# Fitting a nanobody to a thioredoxin family protein

A tryptophan sits on a loop of our target, just ahead of the Cys-Pro-Phe-Cys motif, offering a broad aromatic face. The target is a thioredoxin family protein from Agrobacterium, and the binder is a 115-residue nanobody, numbered sequentially along its chain. Every structure and outcome here is a computer prediction, not a measurement.

The target: MEGRRFAAWQSRFAIVDIAAEWCPFCKVIDDKILADPVIKKFLQKIALIKVDVTAMDASNLALLQHLKADGPPTVFVIDTATGHEVYGTRSVGNFDVPHLAGRLRALAA

The starting nanobody: QVQLQESGGGLVQAGGSLRLSCAVSGITFSDYTMYWYRQAPGKQRELVAIILDDGTPKYADSAKGRFTISRDNTKNTVYLQMDNLKPEDTAVYYCNAQGEAARYWGQGTQVTVSS

This is the structural model for those sequences.
Amino acid sequence: MEGRRFAAWQSRFAIVDIAAEWCPFCKVIDDKILADPVIKKFLQKIALIKVDVTAMDASNLALLQHLKADGPPTVFVIDTATGHEVYGTRSVGNFDVPHLAGRLRALAA
Amino acid sequence: QVQLQESGGGLVQAGGSLRLSCAVSGITFSDYTMYWYRQAPGKQRELVAIILDDGTPKYADSAKGRFTISRDNTKNTVYLQMDNLKPEDTAVYYCNAQGEAARYWGQGTQVTVSS
Repeated sequence: MEGRRFAAWQSRFAIVDIAAEWCPFCKVIDDKILADPVIKKFLQKIALIKVDVTAMDASNLALLQHLKADGPPTVFVIDTATGHEVYGTRSVGNFDVPHLAGRLRALAA
Repeated sequence: QVQLQESGGGLVQAGGSLRLSCAVSGITFSDYTMYWYRQAPGKQRELVAIILDDGTPKYADSAKGRFTISRDNTKNTVYLQMDNLKPEDTAVYYCNAQGEAARYWGQGTQVTVSS
């Protein structure tokens, strides 16, 4: 036995991704943007939390109101220590890899 | 410049019907998913119905079976047919378009359902 202890990985930040199956930009975000090699490298250290609001029931609509979102697609970053949204990280609608990567790099600074 | 203008609201007795219209300019309308929201007094704005660019509708549970969303791409207009109206449907109704960079909102039209 080498005597090394297994270290648990902890994420300082998490990306919240509000999505639905009927959402026209959500597939692009999930399949192209979040799957991009630059973003996937960040996701090794940053958790991804998927909020699925495909069912337009009272529970999901109340969740959207709690998150102050009009609907999918909505993406933002939370500080996992506080649970609060990090100012300036919210995207509504379509976005691209450079914008998301820029926001994630700014968090590492 | 994107402009959305709702119309067709008014006062109606419970059980009645109204048809809302939203005329859209400044975008290639046929490429956009269109939305209806409502905001009742003292409440947060809530999603009511969605129509995708291909014409597929989706409804909140509160609207299913009573409301019908439709679009006419030749008139750049989205509609909300509201049947069997209830006092709980009293709200300002907003149309909305989801663009690449932002959501675009209309000014709203008042619907008042009296008992």

That tryptophan is the target's Trp22, and the binder's CDR2 lies against it. The binder's framework meets the target's Met56, Gln65 and Asp70, while CDR3 reaches its Phe25, Pro73 and Asn94. Each trial makes swaps in the working design, our best binder so far.

## Trial 1: Tyr59 to Gly

Tyr59, in the binder's CDR2, only grazes the target's Met56. We assess binding, and the variant is predicted to bind less strongly than the starting design. Glycine still grazes Met56, but the distant Glu100 loses its backbone hydrogen bond with the target's Asn94. Perhaps glycine loosens the binder's own structure.

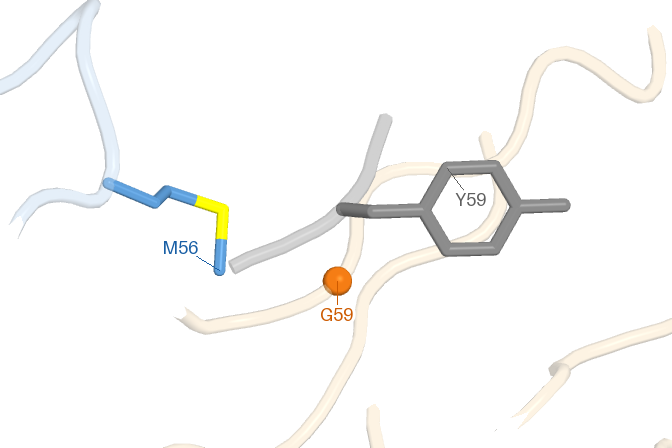
Tyr59 to Gly near the target's Met56, with the old side chain in gray, the new in orange and target residues in blue. Here and below, any dashes link polar atoms that lie close in one sampled model; the description keeps to bonds found in a majority of the models.

## Trial 2: Tyr35 to Pro, Leu52 to Phe, Ala102 to Val

Tyr35 in CDR1 brushes the target's Trp22 and Pro72, Leu52 in CDR2 rests on Trp22, and Ala102 in CDR3 skims Val92. This variant is expected to associate far less readily. No reliable pose emerges. Proline may disrupt a strand, though we cannot separate the three swaps.

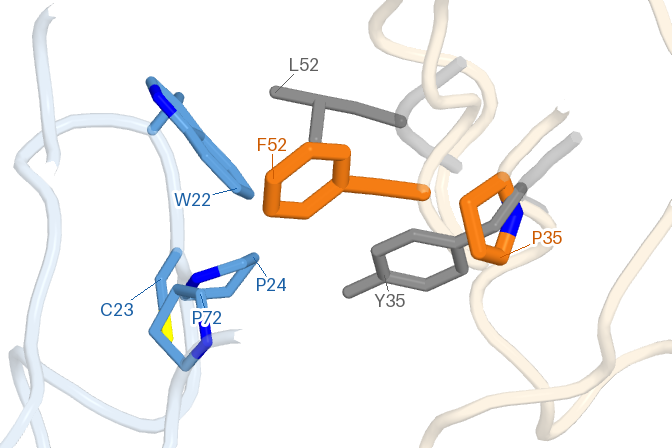
Leu52 to Phe and Tyr35 to Pro, with the target's Trp22, Pro24 and Pro72.

## Trial 3: Gly99 to Ser

Gly99, in CDR3, lightly touches the target's Phe25 and Gly93. What this swap does, basically, is boost predicted binding by a large margin, so we carry it forward.

Serine itself only brushes the target's Pro24, Phe25 and Asn94, but the interface shifts around it. The binder's Tyr35 gains a hydrogen bond to the Trp22 backbone, and Gln44 engages the target's Gln65 and Lys68. Meanwhile Tyr37 and Arg45 each give up a hydrogen bond, and Gln98 leaves Phe25. Serine is less flexible than glycine, so it may steady the loop while adding little bulk.

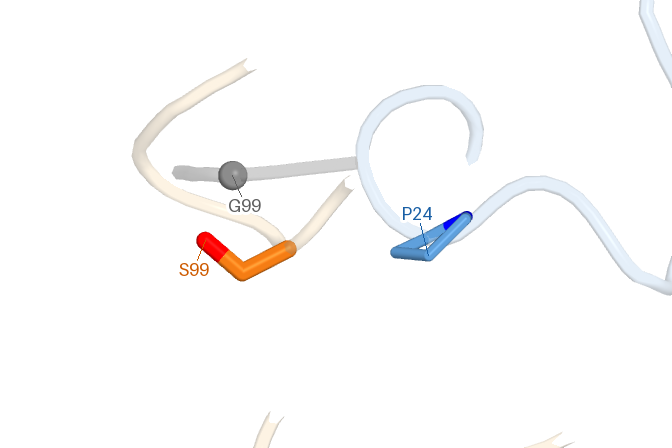
Gly99 to Ser near the target's Pro24, with the old binder superimposed on the new pose.

## Trial 4: Lys58 to Asp, Ser99 to Phe, Ala101 to Tyr

Lys58 in CDR2 lies on the target's Trp22. In CDR3, Ser99 sits near Pro24, and Ala101 makes a backbone hydrogen bond to Asn94. In this variant, the modelled interaction is greatly weakened, with no dependable placement. Two new rings may crowd CDR3, and aspartate lacks lysine's long chain for covering tryptophan.

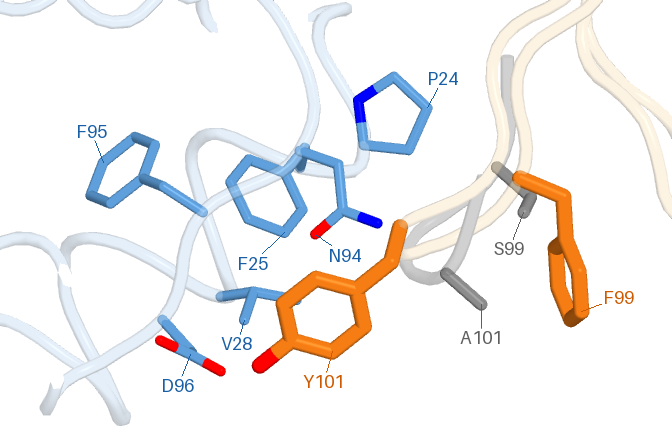
Ala101 to Tyr and Ser99 to Phe, with the target's Pro24, Phe25, Val28 and Asn94.

## Trial 5: Lys58 to Pro, Gln98 to Ile, Ser99 to Arg

Lys58 covers the target's Trp22, Gln98 in CDR3 leans on Pro24, and Ser99 just reaches it. This variant is predicted to bind far less strongly than the working design. Its position is unresolved. Proline could distort CDR2, or arginine could be too large at 99.

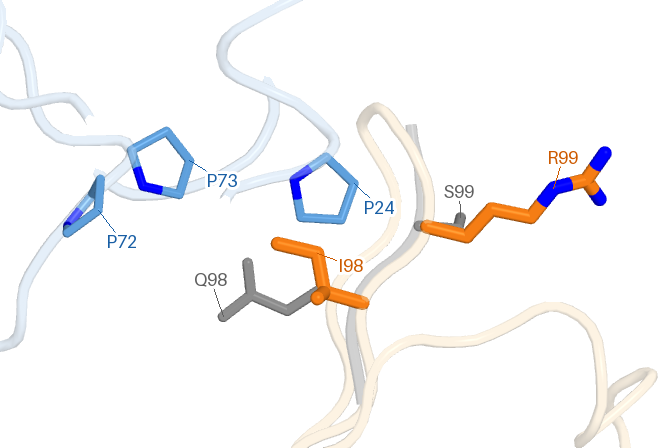
Gln98 to Ile and Ser99 to Arg, overlaid on the earlier pose beside the target's Pro24, Pro72 and Pro73.

## Trial 6: Tyr35 to Trp, Tyr59 to Phe, Glu100 to Asp

Tyr35 touches and hydrogen-bonds to the target's Trp22, and Tyr59 grazes Met56. Glu100 in CDR3 lies along Pro24 and Val28, its backbone bonded to Asn94. We get a variant expected to associate far less readily.

The binder's Trp35 keeps the contact without the hydrogen bond, and Phe59 still grazes Met56. Asp100 holds Asn94 but lets go of Pro24 and Val28, probably because it is a carbon shorter. Arg103 gains a salt bridge to the target's Asp70, while Gln44 loses its bond there.

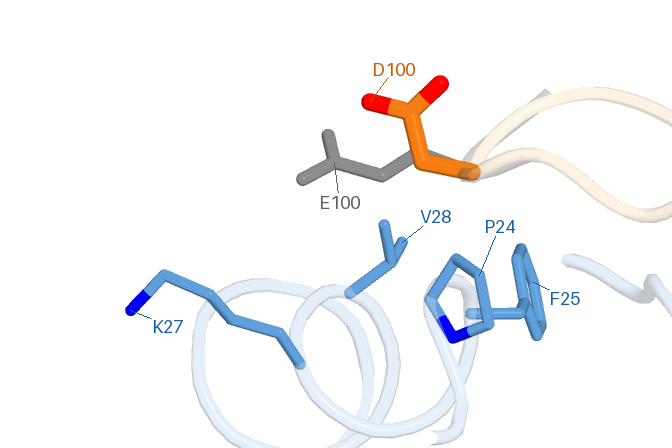
Glu100 to Asp, with the target's Pro24, Phe25, Lys27 and Val28.

## Trial 7: Tyr35 to Trp, Tyr59 to Phe, Gln98 to Trp

Two swaps return, at the tyrosines facing the target's Trp22 and Met56, joined by one at Gln98, which rests on Pro24. Together they sharply reduce predicted binding.

The binder's Trp35 reaches the target's Trp22 and Pro72, and Trp98 meets Phe25 and Pro73, but Gln44 slips off Lys68. The big rings may shift the binder. Since this trial and the previous one share Trp35 and Phe59, either could be responsible.

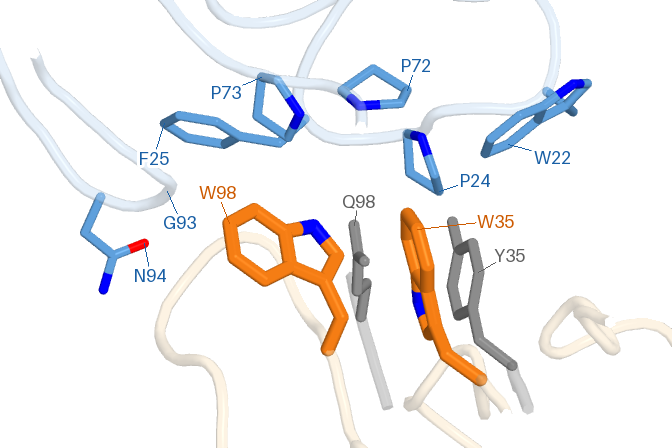
Gln98 to Trp and Tyr35 to Trp, with the target's Trp22, Pro24, Phe25, Pro72 and Pro73.

## Trial 8: Ile50 to Leu, Lys58 to Arg, Arg103 to Thr

In CDR2, Ile50 contacts the target's Trp22 and Met56, and Lys58 contacts Trp22. Arg103 in CDR3 lies over Pro73 and Gly93. The computed interaction is strengthened, and all three swaps join the working design.

Leu50 and Arg58 keep the same partners and similar chemistry. Thr103 turns to the target's Asn94, hydrogen-bonding through both backbone and side chain. Those bonds may help, but no swap is tested alone.

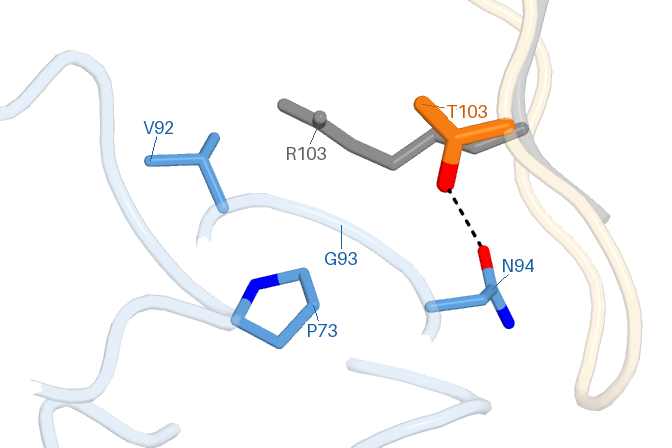
Arg103 to Thr, with the target's Pro73, Val92, Gly93 and Asn94.

## Trial 9: Thr56 to Ser

The binder's Thr56, in CDR2, has no lasting contact with the target. The variant is predicted to bind about as strongly as the working design, so threonine stays. Serine makes no steady contact either. Tyr35's hydrogen bond and Arg58's contact with the target's Trp22 both lapse, which suggests neither is essential.

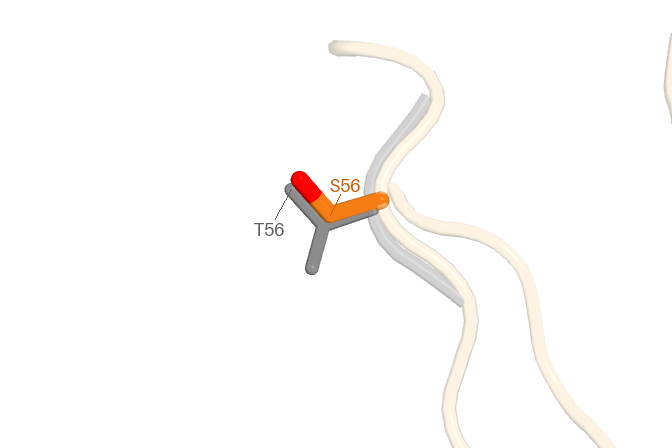
Thr56 to Ser, with no target residue near enough to draw.

## Trial 10: Leu50 to Phe, Gln98 to Leu, Ser99 to Leu

Leu50 touches the target's Trp22 and Met56, while Gln98 and, faintly, Ser99 meet Pro24. This more hydrophobic variant is expected to associate far less readily. It finds no convincing pose, possibly because positions 50 and 99 lack room for the added bulk.

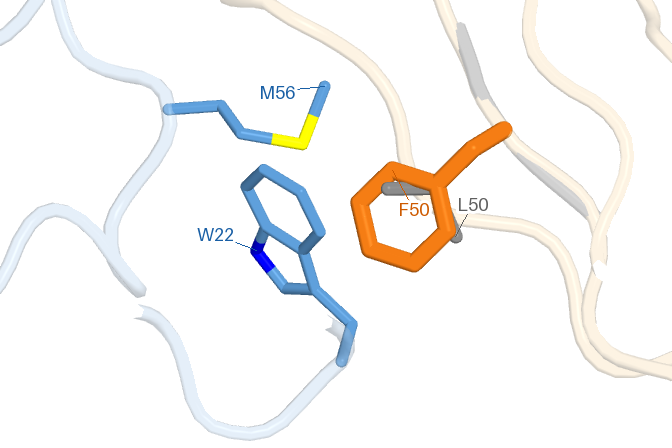
Leu50 to Phe, overlaid on the earlier pose beside the target's Trp22 and Met56.

## Trial 11: Thr33 to Ser, Leu50 to Arg, Ala102 to Glu

Thr33 in CDR1 skims the target's Trp22 and Pro24, Leu50 sits against Trp22 and Met56, and Ala102 brushes Asn94. These swaps cut predicted binding steeply and leave the pose uncertain. One suspect is arginine, which brings charge to a nonpolar patch.

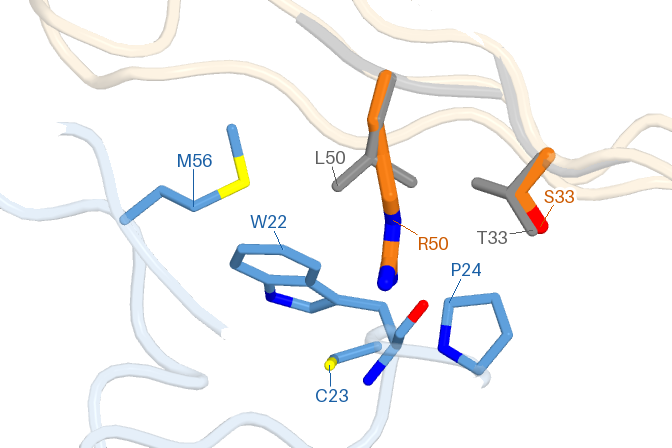
Leu50 to Arg and Thr33 to Ser, overlaid on the earlier pose beside the target's Trp22, Pro24 and Met56.

## Trial 12: Arg58 to Leu, Gln98 to Trp, Ala101 to Thr

Arg58 lies on the target's Trp22, Gln98 on Pro24, and Ala101 bonds to Asn94 through its backbone. The modelled interaction is much weakened, and no trustworthy contacts emerge. Trp98 also appeared in trial 7, so it may fit poorly, though it never comes alone.

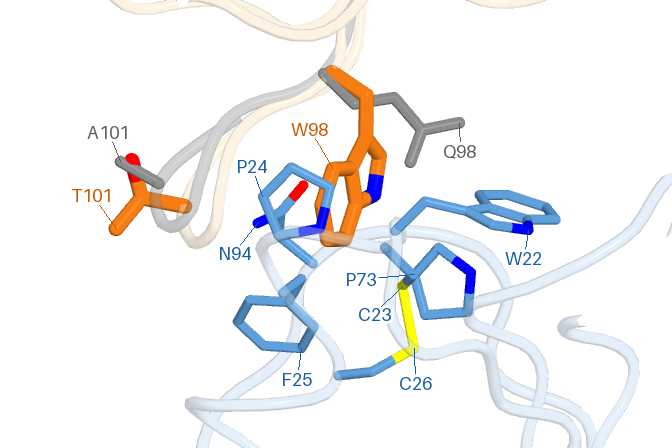
Gln98 to Trp and Ala101 to Thr, overlaid on the earlier pose beside the target's Pro24, Phe25, Pro73 and Asn94.

## Trial 13: Leu52 to Tyr, Ser99 to Lys, Ala102 to Leu

Leu52 rests on the target's Trp22, while Ser99 and Ala102 both brush Asn94. The variant is predicted to bind far less strongly, with no settled orientation. All three side chains grow, so crowding is plausible.

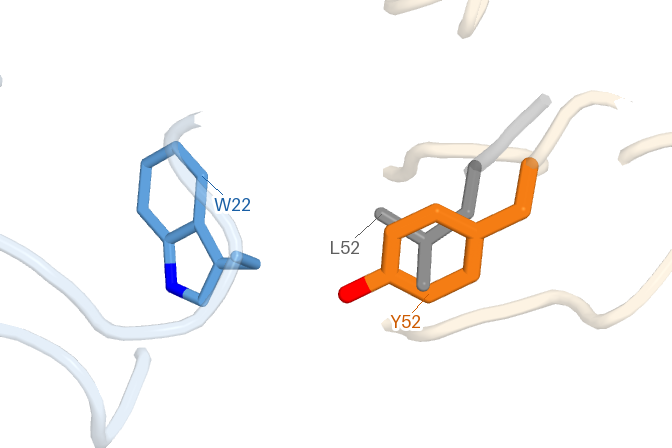
Leu52 to Tyr beside the target's Trp22.

## Trial 14: Leu50 to Gln, Leu52 to Val, Tyr59 to Val

Both leucines contact the target's Trp22, and Leu50 and, lightly, Tyr59 reach Met56. Here the binder is expected to associate far less readily, and it cannot be placed reliably. A polar residue at 50 and a shorter one at 52 may thin the nonpolar cover over Trp22.

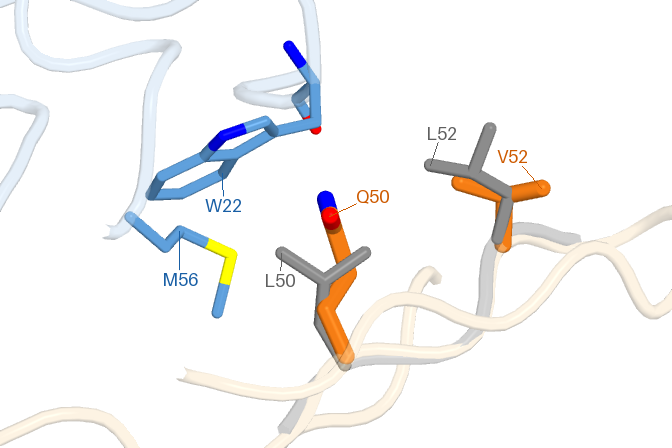
Leu50 to Gln and Leu52 to Val, overlaid on the earlier pose beside the target's Trp22 and Met56.

## Trial 15: Leu52 to Phe, Tyr59 to Asp, Ser99 to His

Leu52 meets the target's Trp22, Tyr59 grazes Met56, and Ser99 skims Pro24, Phe25 and Asn94. The swaps greatly reduce predicted binding, again without a credible pose. All three positions have changed in earlier setbacks, so we cannot single one out.

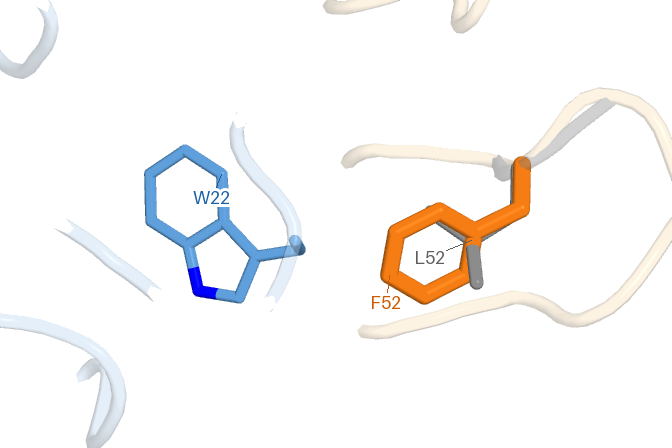
Leu52 to Phe, overlaid on the earlier pose beside the target's Trp22.

## Trial 16: Ala101 to Asn

Ala101 holds the target's Asn94 by a backbone hydrogen bond. In this variant, the computed interaction is roughly preserved, and alanine stays. Asn101 only brushes Asn94, while the binder's Gln44 and Asp61 gain bonds to the backbone of the target's Ala69 and Ala58. Gln44 also loses contacts, so the changes may cancel.

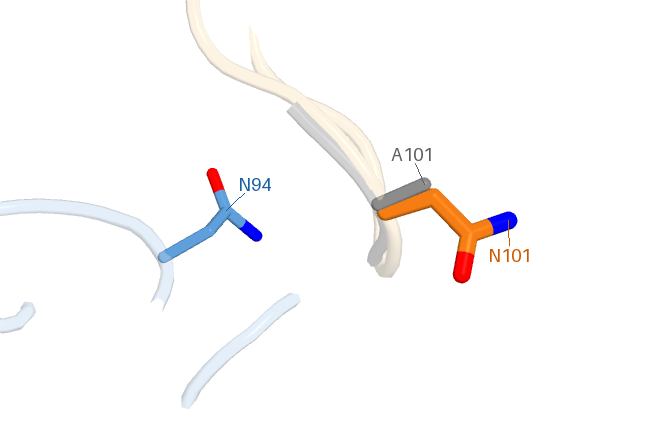
Ala101 to Asn beside the target's Asn94.

## Trial 17: Thr33 to Val, Tyr35 to Phe, Thr103 to Tyr

Thr33 skims the target's Trp22 and Pro24, Tyr35 touches and bonds to Trp22, and Thr103 hydrogen-bonds to Asn94. The variant is predicted to bind more strongly than the working design, and we keep all three swaps.

Val33 settles onto the target's Pro24, and Phe35 stays on Trp22 without the hydrogen bond. Tyr103 trades Asn94 for Pro73, Val92 and Gly93, and the binder's Trp105 meets Asp70. Better nonpolar contact probably outweighs the lost bonds, though the credit cannot be divided.

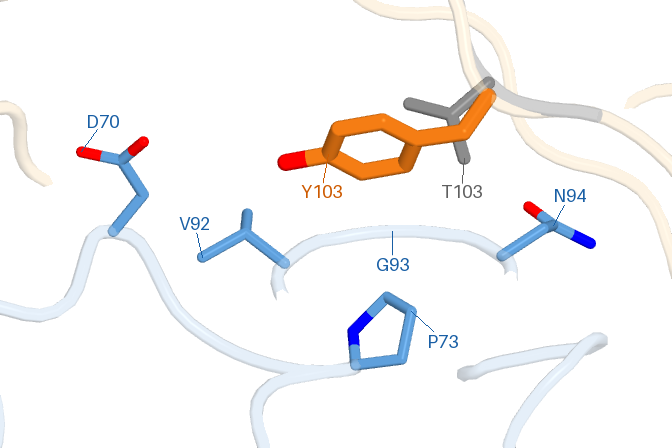
Thr103 to Tyr, with the target's Asp70, Pro73, Val92, Gly93 and Asn94.

## What this target wants

The best design overall carries Val33, Phe35, Leu50, Arg58, Ser99 and Tyr103, and is predicted to bind far more strongly than the start.

Its sequence: QVQLQESGGGLVQAGGSLRLSCAVSGITFSDYVMFWYRQAPGKQRELVALILDDGTPRYADSAKGRFTISRDNTKNTVYLQMDNLKPEDTAVYYCNAQSEAAYYWGQGTQVTVSS

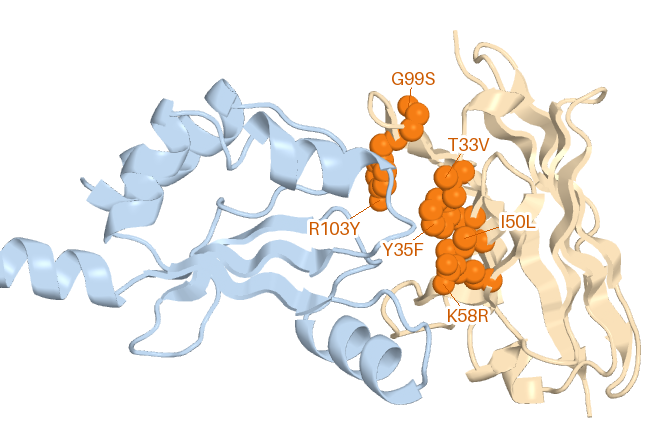
The final complex, with the target pale blue, the binder pale orange and side chains that differ from the start as orange spheres.

The predictions favor snug, mostly nonpolar cover for the target's Trp22 and Met56, supplied by the binder's Phe35, leucines at 47, 50 and 52, and a long basic residue at 58. Around the target's Pro24 they favor Val33, Gln98 and Glu100, with a small serine at 99, the only swap shown to help by itself. At 103, tyrosine suits the target's Pro73, Val92 and Gly93, although threonine bonded to Asn94 also features in an improved design.

Polar contacts complete the modelled interface. The CDR3 backbone holds the target's Asn94, while the framework's Gln44 and Arg45 hold its Gln65 and Asp70, and Asp61 holds its Met56 backbone. Those framework positions were never swapped.

The predictions disfavor glycine at 59 and, more tentatively because the swaps came in groups, bulk at 99, tryptophan at 35 or 98, aromatic or polar residues at 50, replacing Leu52, shortening Glu100, and proline at 35 or 58.